# Side-chain swaps in a nanobody modelled against desulfoferrodoxin

The nanobody covered a mostly loop-built surface of desulfoferrodoxin from Bacillota, where proline and aliphatic side chains lay alongside an acidic stretch and a few strand residues. Nothing here rests on binding measurements, as every structure and outcome was computed.

Target sequence: MAEALQVSIAELLTGDVVKNENISGNMKKMSFYVCPICANVIQSVGEGAFCCCGITLPRLEEEEKDDIHMPQVEVMDGEFHVFLEHEMTKEHYISFFAYVTSNYAQFVKLYPEQNAECRFTRRGHGAVYAYCNRHGLYKVLV

Starting nanobody (VHH): QVQLVESGGGLVQPGRSLRLSCAASGYTVSENIMAWYRQAPGKQRELVASIYRSGRTNYADSVKGRFTISRDNGKNTVYLQMNSLKPEDTAVYYCNVRYKDYWGQGTQVTVSS

Numbering runs sequentially along each chain and follows no antibody scheme. Each round applied swaps to the parent sequence, meaning the best binder up to that point.

## Round 1

R53->S in CDR2 was combined with R98->V and D101->G in CDR3. R53 had formed a salt bridge with target D66, hydrogen-bonded to Y138 and rested against H135. R98 had grazed target P58, and D101 had lain against I37, its backbone bonded to that of P36.

Predicted binding was far weaker, and no reliable pose emerged. Serine could not replace arginine's charge or reach, a plausible cause, though any of the swaps may have contributed.

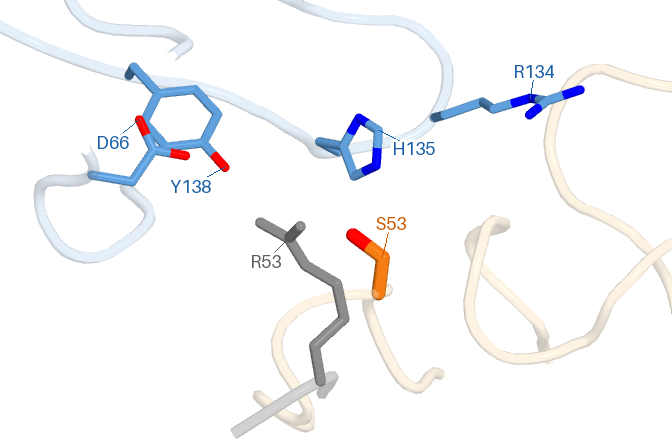
R53->S near D66, H135 and Y138, with the old side chain gray, the new one orange and target residues blue. Only one of the repeated predictions is pictured each time, with dashes for its possible hydrogen bonds; the description keeps to bonds found in a majority of the models.

## Round 2

The swaps were I33->H in CDR1, S54->E in CDR2 and D101->N. I33 had leaned on target H135, S54 had brushed E64, and D101 had met P36 and I37.

This variant was a better predicted binder and became the parent sequence. H33 kept the contact with target H135 and added hydrogen bonds to its backbone and to E63. N101 preserved the aspartate's contacts, while binder Y99 gained a hydrogen bond to target E63 and lost touch with V34. E54 sat unfavorably near the like charges of target E63 and E64. The added bonds may have outweighed that repulsion, but no swap was isolated.

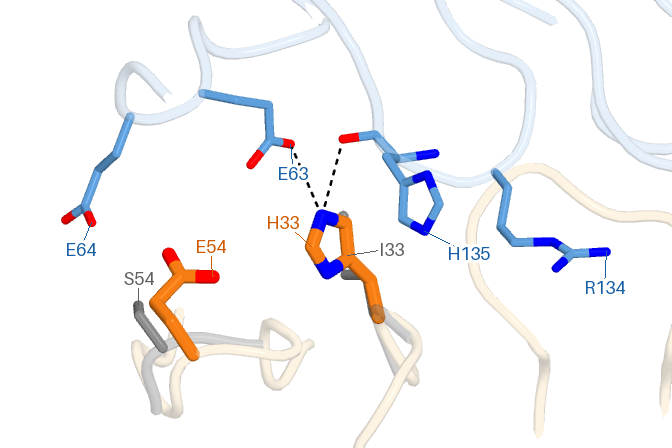
I33->H and S54->E beside target E63, E64 and H135.

## Round 3

N101->E was made alone. The asparagine had touched target I37 and shared a backbone hydrogen bond with P36.

By the model, the variant was far less likely to bind, and its placement was uncertain. Since aspartate had held these contacts in the starting design, glutamate's extra length may have mattered as well as its charge.

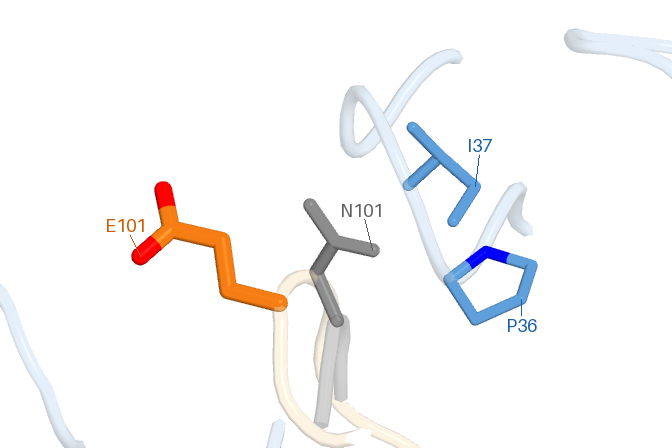
N101->E next to target P36 and I37.

## Round 4

Y27->W in CDR1 accompanied R56->N in CDR2. Y27 had hydrogen-bonded to target R134, and R56 had formed a salt bridge with E63.

The pair gave a much poorer predicted binder with no dependable docking. Removing a positive charge from beside the target's acidic loop was a likely cost, although the bulkier tryptophan could also have interfered.

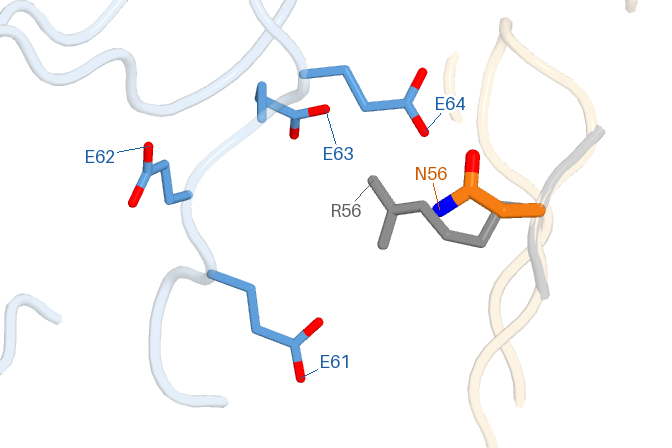
R56->N near target E61 to E64, with the variant laid onto the earlier design's pose.

## Round 5

This round brought N32->W in CDR1, N58->E in CDR2 and K100->Y in CDR3. N32 had skimmed target R134, N58 had hydrogen-bonded to E61, and K100 to the backbone of E91.

Predicted binding weakened sharply, leaving the complex unresolved. E58 may have been repelled by target E61, and the new aromatic rings may have been hard to accommodate.

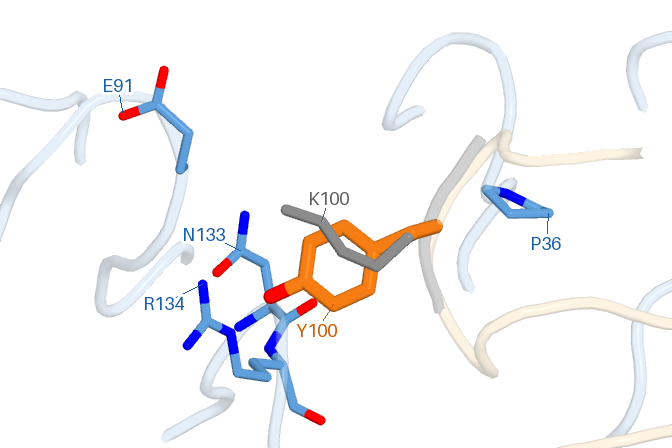
K100->Y near target E91, N133 and R134, with the variant laid onto the earlier design's pose.

## Round 6

Y27->L and H33->Q were joined by Y99->W in CDR3. Y27 had bonded to target R134, and H33 to E63 and the H135 backbone. Y99 had nestled against target L60, Y131, H135 and G136 while hydrogen-bonding to E63.

The model rated binding far less likely and settled on no clear arrangement. Tryptophan lacks tyrosine's hydroxyl and may have been too large for that site, but the CDR1 swaps confounded the comparison.

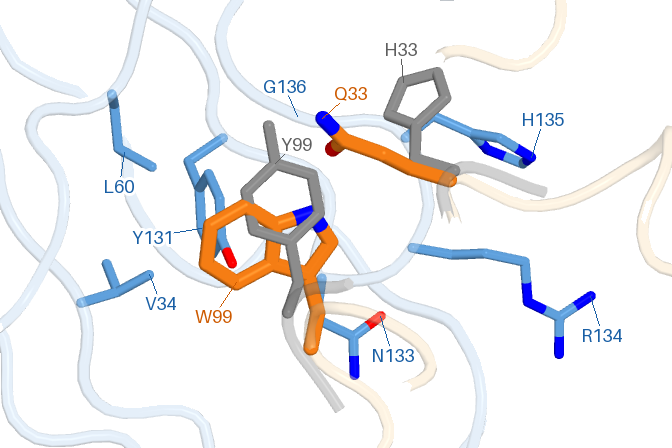
Y99->W and H33->Q near target L60, Y131 and H135, with the variant laid onto the earlier design's pose.

## Round 7

R98->N replaced an arginine that had only glanced off target P58 and R134.

The result was a far poorer predicted binder, without a trustworthy pose. Such faint contacts did not explain the loss. A large side chain here may have helped to shape CDR3.

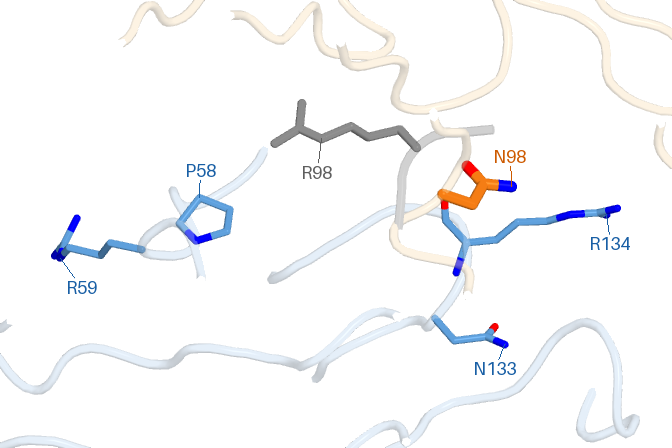
R98->N near target P58 and R134.

## Round 8

H33->I restored the starting residue, alongside K100->Y. H33 had engaged target E63 and H135, and K100 the backbone of E91.

Predicted binding was much weaker, and the binder could not be placed with confidence. Isoleucine cannot form histidine's side-chain hydrogen bonds, but it had supported a pose in the starting design. Suspicion therefore also fell on Y100, which this variant shared with round 5.

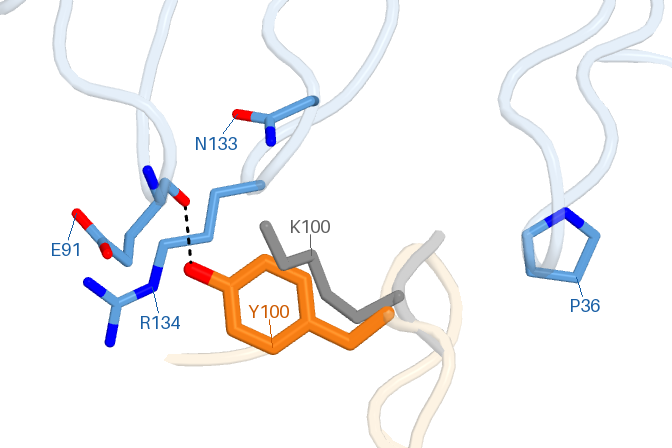
K100->Y beside target P36, E91, N133 and R134.

## Round 9

R53->A and R56->E both altered CDR2. R53 had paired with target D66 and hydrogen-bonded to H135 and Y138, while R56 had paired with E63.

The variant was far less likely to bind, by the model, and had no well-defined orientation. Losing both arginines and adding a carboxylate probably made CDR2 a poor match for the acidic loop.

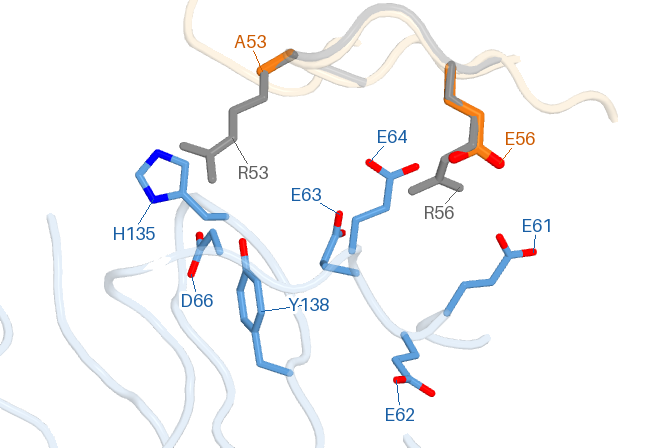
R53->A and R56->E near target E63, D66 and Y138, with the variant laid onto the earlier design's pose.

## Round 10

Y27->G, R53->K and Y99->N were made together. Y27 had contacted target R134, R53 had linked D66, H135 and Y138, and Y99 had occupied the site beside L60 and Y131.

A much poorer predicted binder resulted, its binding mode undetermined. Lysine kept the charge but offered fewer hydrogen-bonding options than arginine, and the loss of both aromatic rings could equally have been responsible.

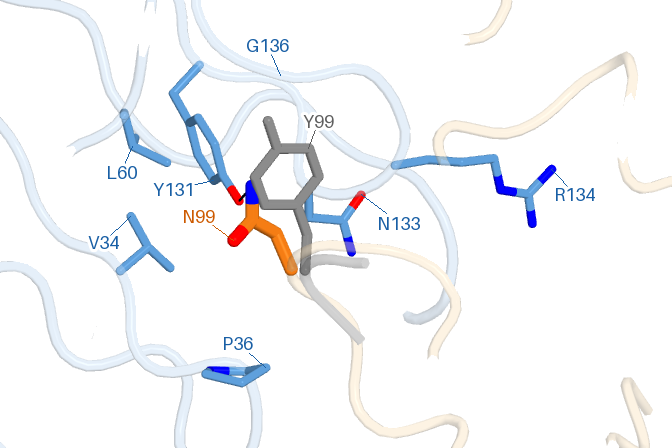
Y99->N among target L60, Y131 and G136.

## Round 11

N58->G was combined with R98->L and Y99->L. N58 had bonded to target E61, R98 had lightly met P58 and R134, and Y99 had reached L60, Y131, H135, G136 and E63.

Predicted binding fell steeply, and no convincing complex formed. Leucine's hydrophobicity may have been no substitute for tyrosine's flat ring and hydroxyl, though the other swaps clouded that reading.

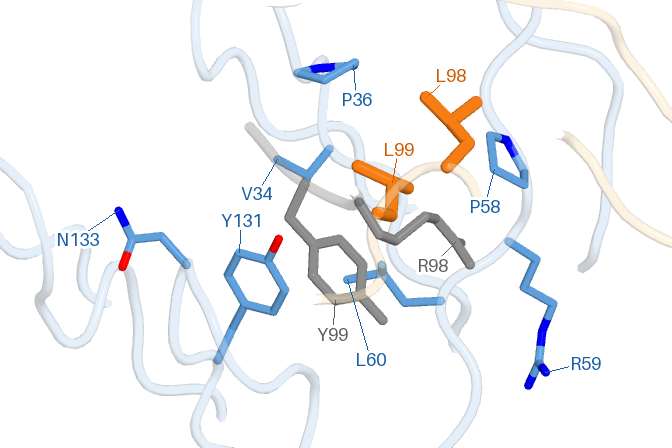
Y99->L and R98->L near target P58, L60 and Y131.

## Round 12

K100->Q was the only swap. The lysine had hydrogen-bonded to the backbone of target E91.

Predicted binding was far stronger, and Q100 entered the parent sequence. It bonded to the backbone of target N133 instead, while binder N58 lost its bond to E61. A neutral amide probably suited the neighborhood of the positively charged target R134 better than lysine did, without the bulk of tyrosine.

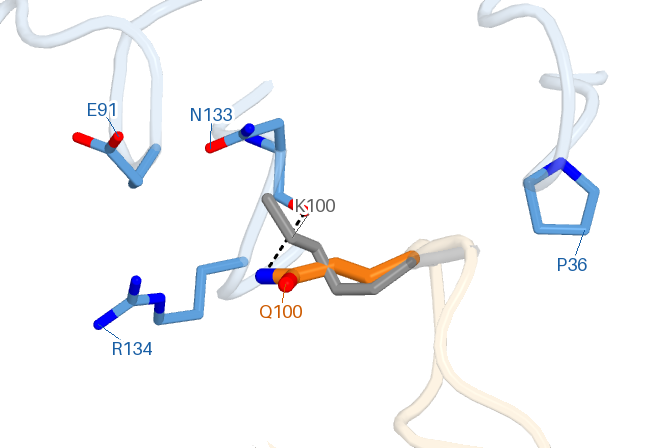
K100->Q near target E91, N133 and R134.

## Round 13

The swaps were H33->E, Y52->M in CDR2, and Y99->L. H33 had held target H135, Y52 had lain against E63, and Y99 had touched L60, H135 and G136 and bonded to E63.

This was a far poorer predicted binder. E33 approached the like charge of target E63, M52 found no lasting partner, and L99 contacted only Y131. Binder R53 also lost its salt bridge to target D66, although E54 no longer crowded E63. Repulsion and lost aromatic contact probably acted together.

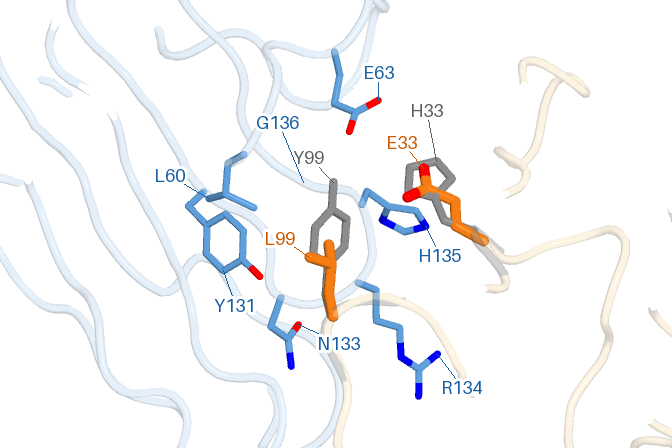
Y99->L and H33->E near target E63, Y131 and H135.

## Round 14

Y99->E and Q100->E changed adjacent CDR3 residues. Y99 had contacted target L60, E63, H135 and G136, and Q100 the backbone of N133.

The model judged binding much less likely and offered no credible pose. E99 presumably brought charge into a partly nonpolar site near target E63, while E100 lacked glutamine's side-chain hydrogen-bond donor.

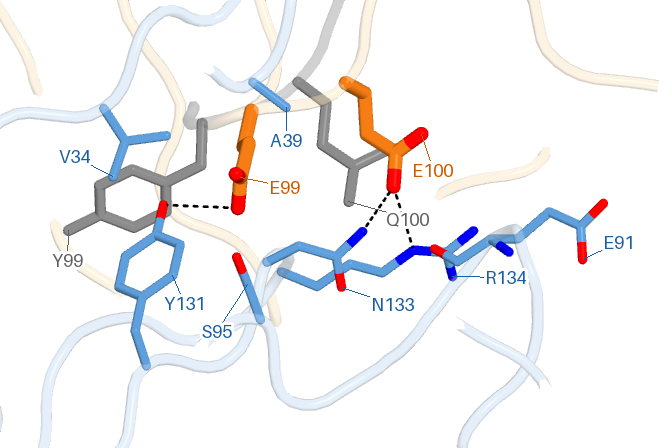
Y99->E and Q100->E near target E91, Y131, N133 and R134.

## Round 15

N32->F, R53->G and Y99->V spanned the three CDRs. N32 had brushed target R134, R53 had bonded to D66 and H135, and Y99 had sat against L60, H135 and G136.

Predicted binding was far weaker, with the docking left in doubt. Shrinking both R53 and Y99 probably stripped away much of the contact around target H135, and the effect of F32 could not be separated.

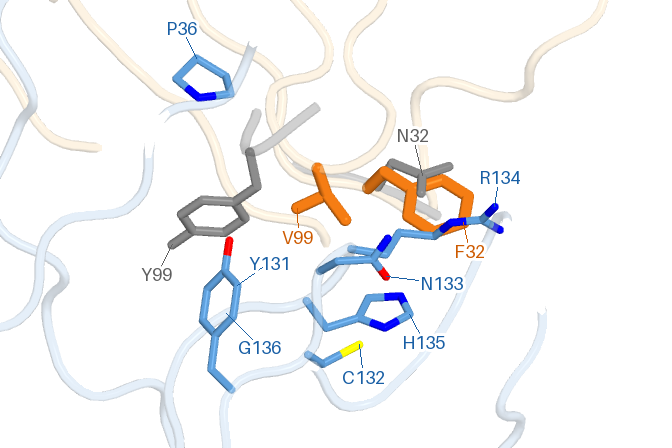
Y99->V and N32->F near target Y131, R134 and H135, with the variant laid onto the earlier design's pose.

## Round 16

Y52->F was paired with R98->Y. Y52 had rested against target E63, and R98 had only grazed P58 and R134.

The variant was a better predicted binder and took over as the parent sequence. F52 kept the contact with target E63, suggesting the hydroxyl was dispensable, and Y98 settled against P58. Binder R56 exchanged a salt bridge with target E64 for one with E61, and N101 gained contact with P36. Aromatic rings stack well on proline, which might explain why tyrosine fared better here than valine, asparagine or leucine, but neither swap was tested alone.

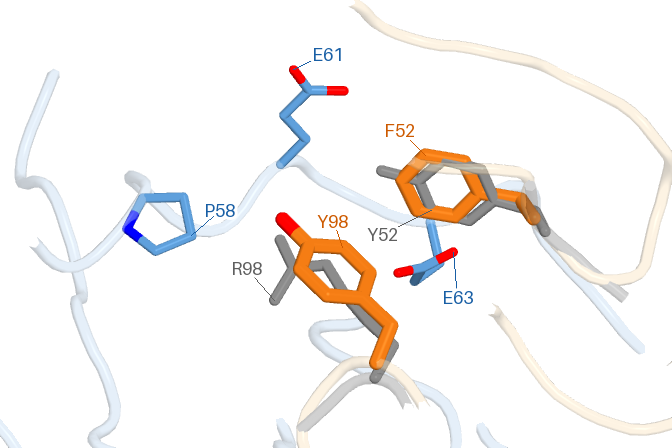
R98->Y and Y52->F beside target P58, E61 and E63.

## Round 17

N101->D restored the starting residue. The asparagine had lain against target P36 and I37, its backbone bonded to that of P36.

By the model, binding became far less likely. D101 lost those contacts and merely skimmed target K90. With size nearly unchanged, charge was the likely cause, in keeping with round 3. Aspartate had held the site in the starting design, however, so the penalty apparently depended on the surrounding sequence.

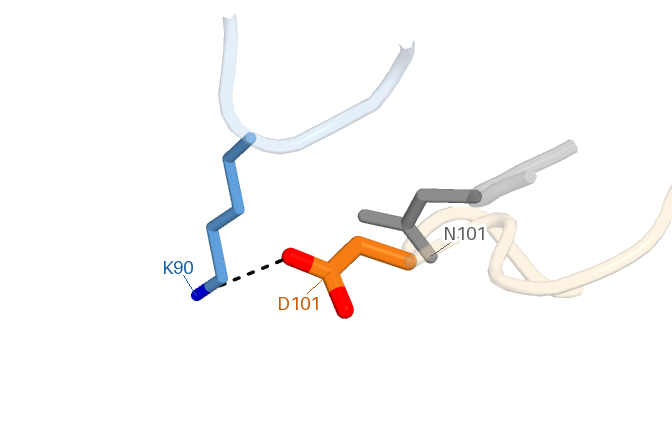
N101->D near target K90, with the old binder laid onto the new pose.

## Round 18

Y27->F removed the hydroxyl from a tyrosine that by then only brushed target R134.

Predicted binding was essentially unchanged, and the parent sequence was kept. F27 made no persistent target contact, suggesting that the hydroxyl contributed little in this background.

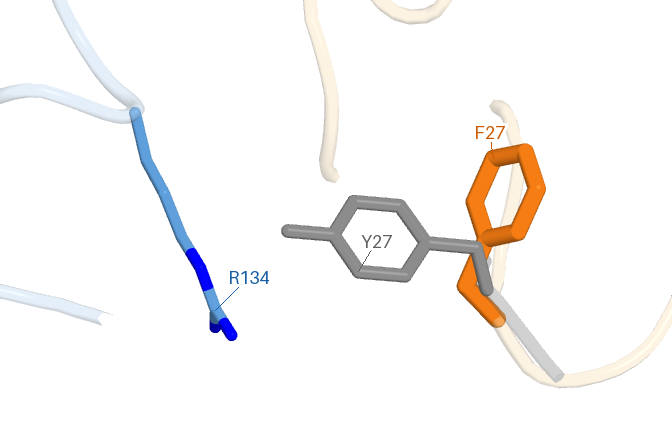
Y27->F near target R134.

## The best design and what the predictions favor

The best design came from round 16 and carried I33->H, Y52->F, S54->E, R98->Y, K100->Q and D101->N. It was a far better predicted binder than the starting nanobody, with a confidently modelled interface.

Final sequence: QVQLVESGGGLVQPGRSLRLSCAASGYTVSENHMAWYRQAPGKQRELVASIFREGRTNYADSVKGRFTISRDNGKNTVYLQMNSLKPEDTAVYYCNVYYQNYWGQGTQVTVSS

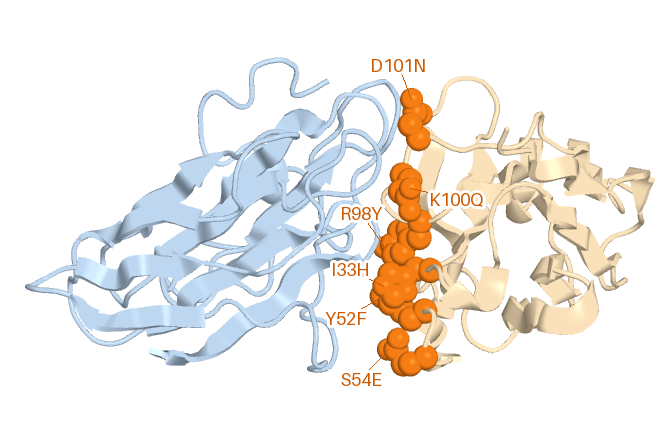
The final complex, with the target pale blue, the binder pale orange and side chains that differ from the start as orange spheres.

Against the target's acidic loop, the predictions favored long, positive side chains: binder R53 for D66, and R56 for E61 and E63. Binder N58 also bonded to target E61. Around target H135, they favored histidine at binder position 33 and tyrosine at 99, whose ring met L60 and G136 and which hydrogen-bonded to E63. Aromatic rings at binder positions 52 and 98 suited target E63 and P58. These preferences came mostly from combined swaps, so individual contributions remained uncertain.

The clearest evidence, from single swaps, favored neutral amides in CDR3: Q100 beside target N133 and R134, and N101 against P36 and I37. The untested framework supplied the remaining contacts, with binder Y37, R45 and W103 around target I55, Q44 against C51 and G54, L47 against P58, and the R45 backbone bonded to G54 and T56.

The predictions disfavored acids at binder position 101 and asparagine at 98. Less directly, they argued against replacing R53, R56 or Y99, placing tyrosine at 100, or adding acids at 33, 56, 58, 99 or 100. Binder E54 was carried along despite its like-charged neighbors, with no evidence that it helped.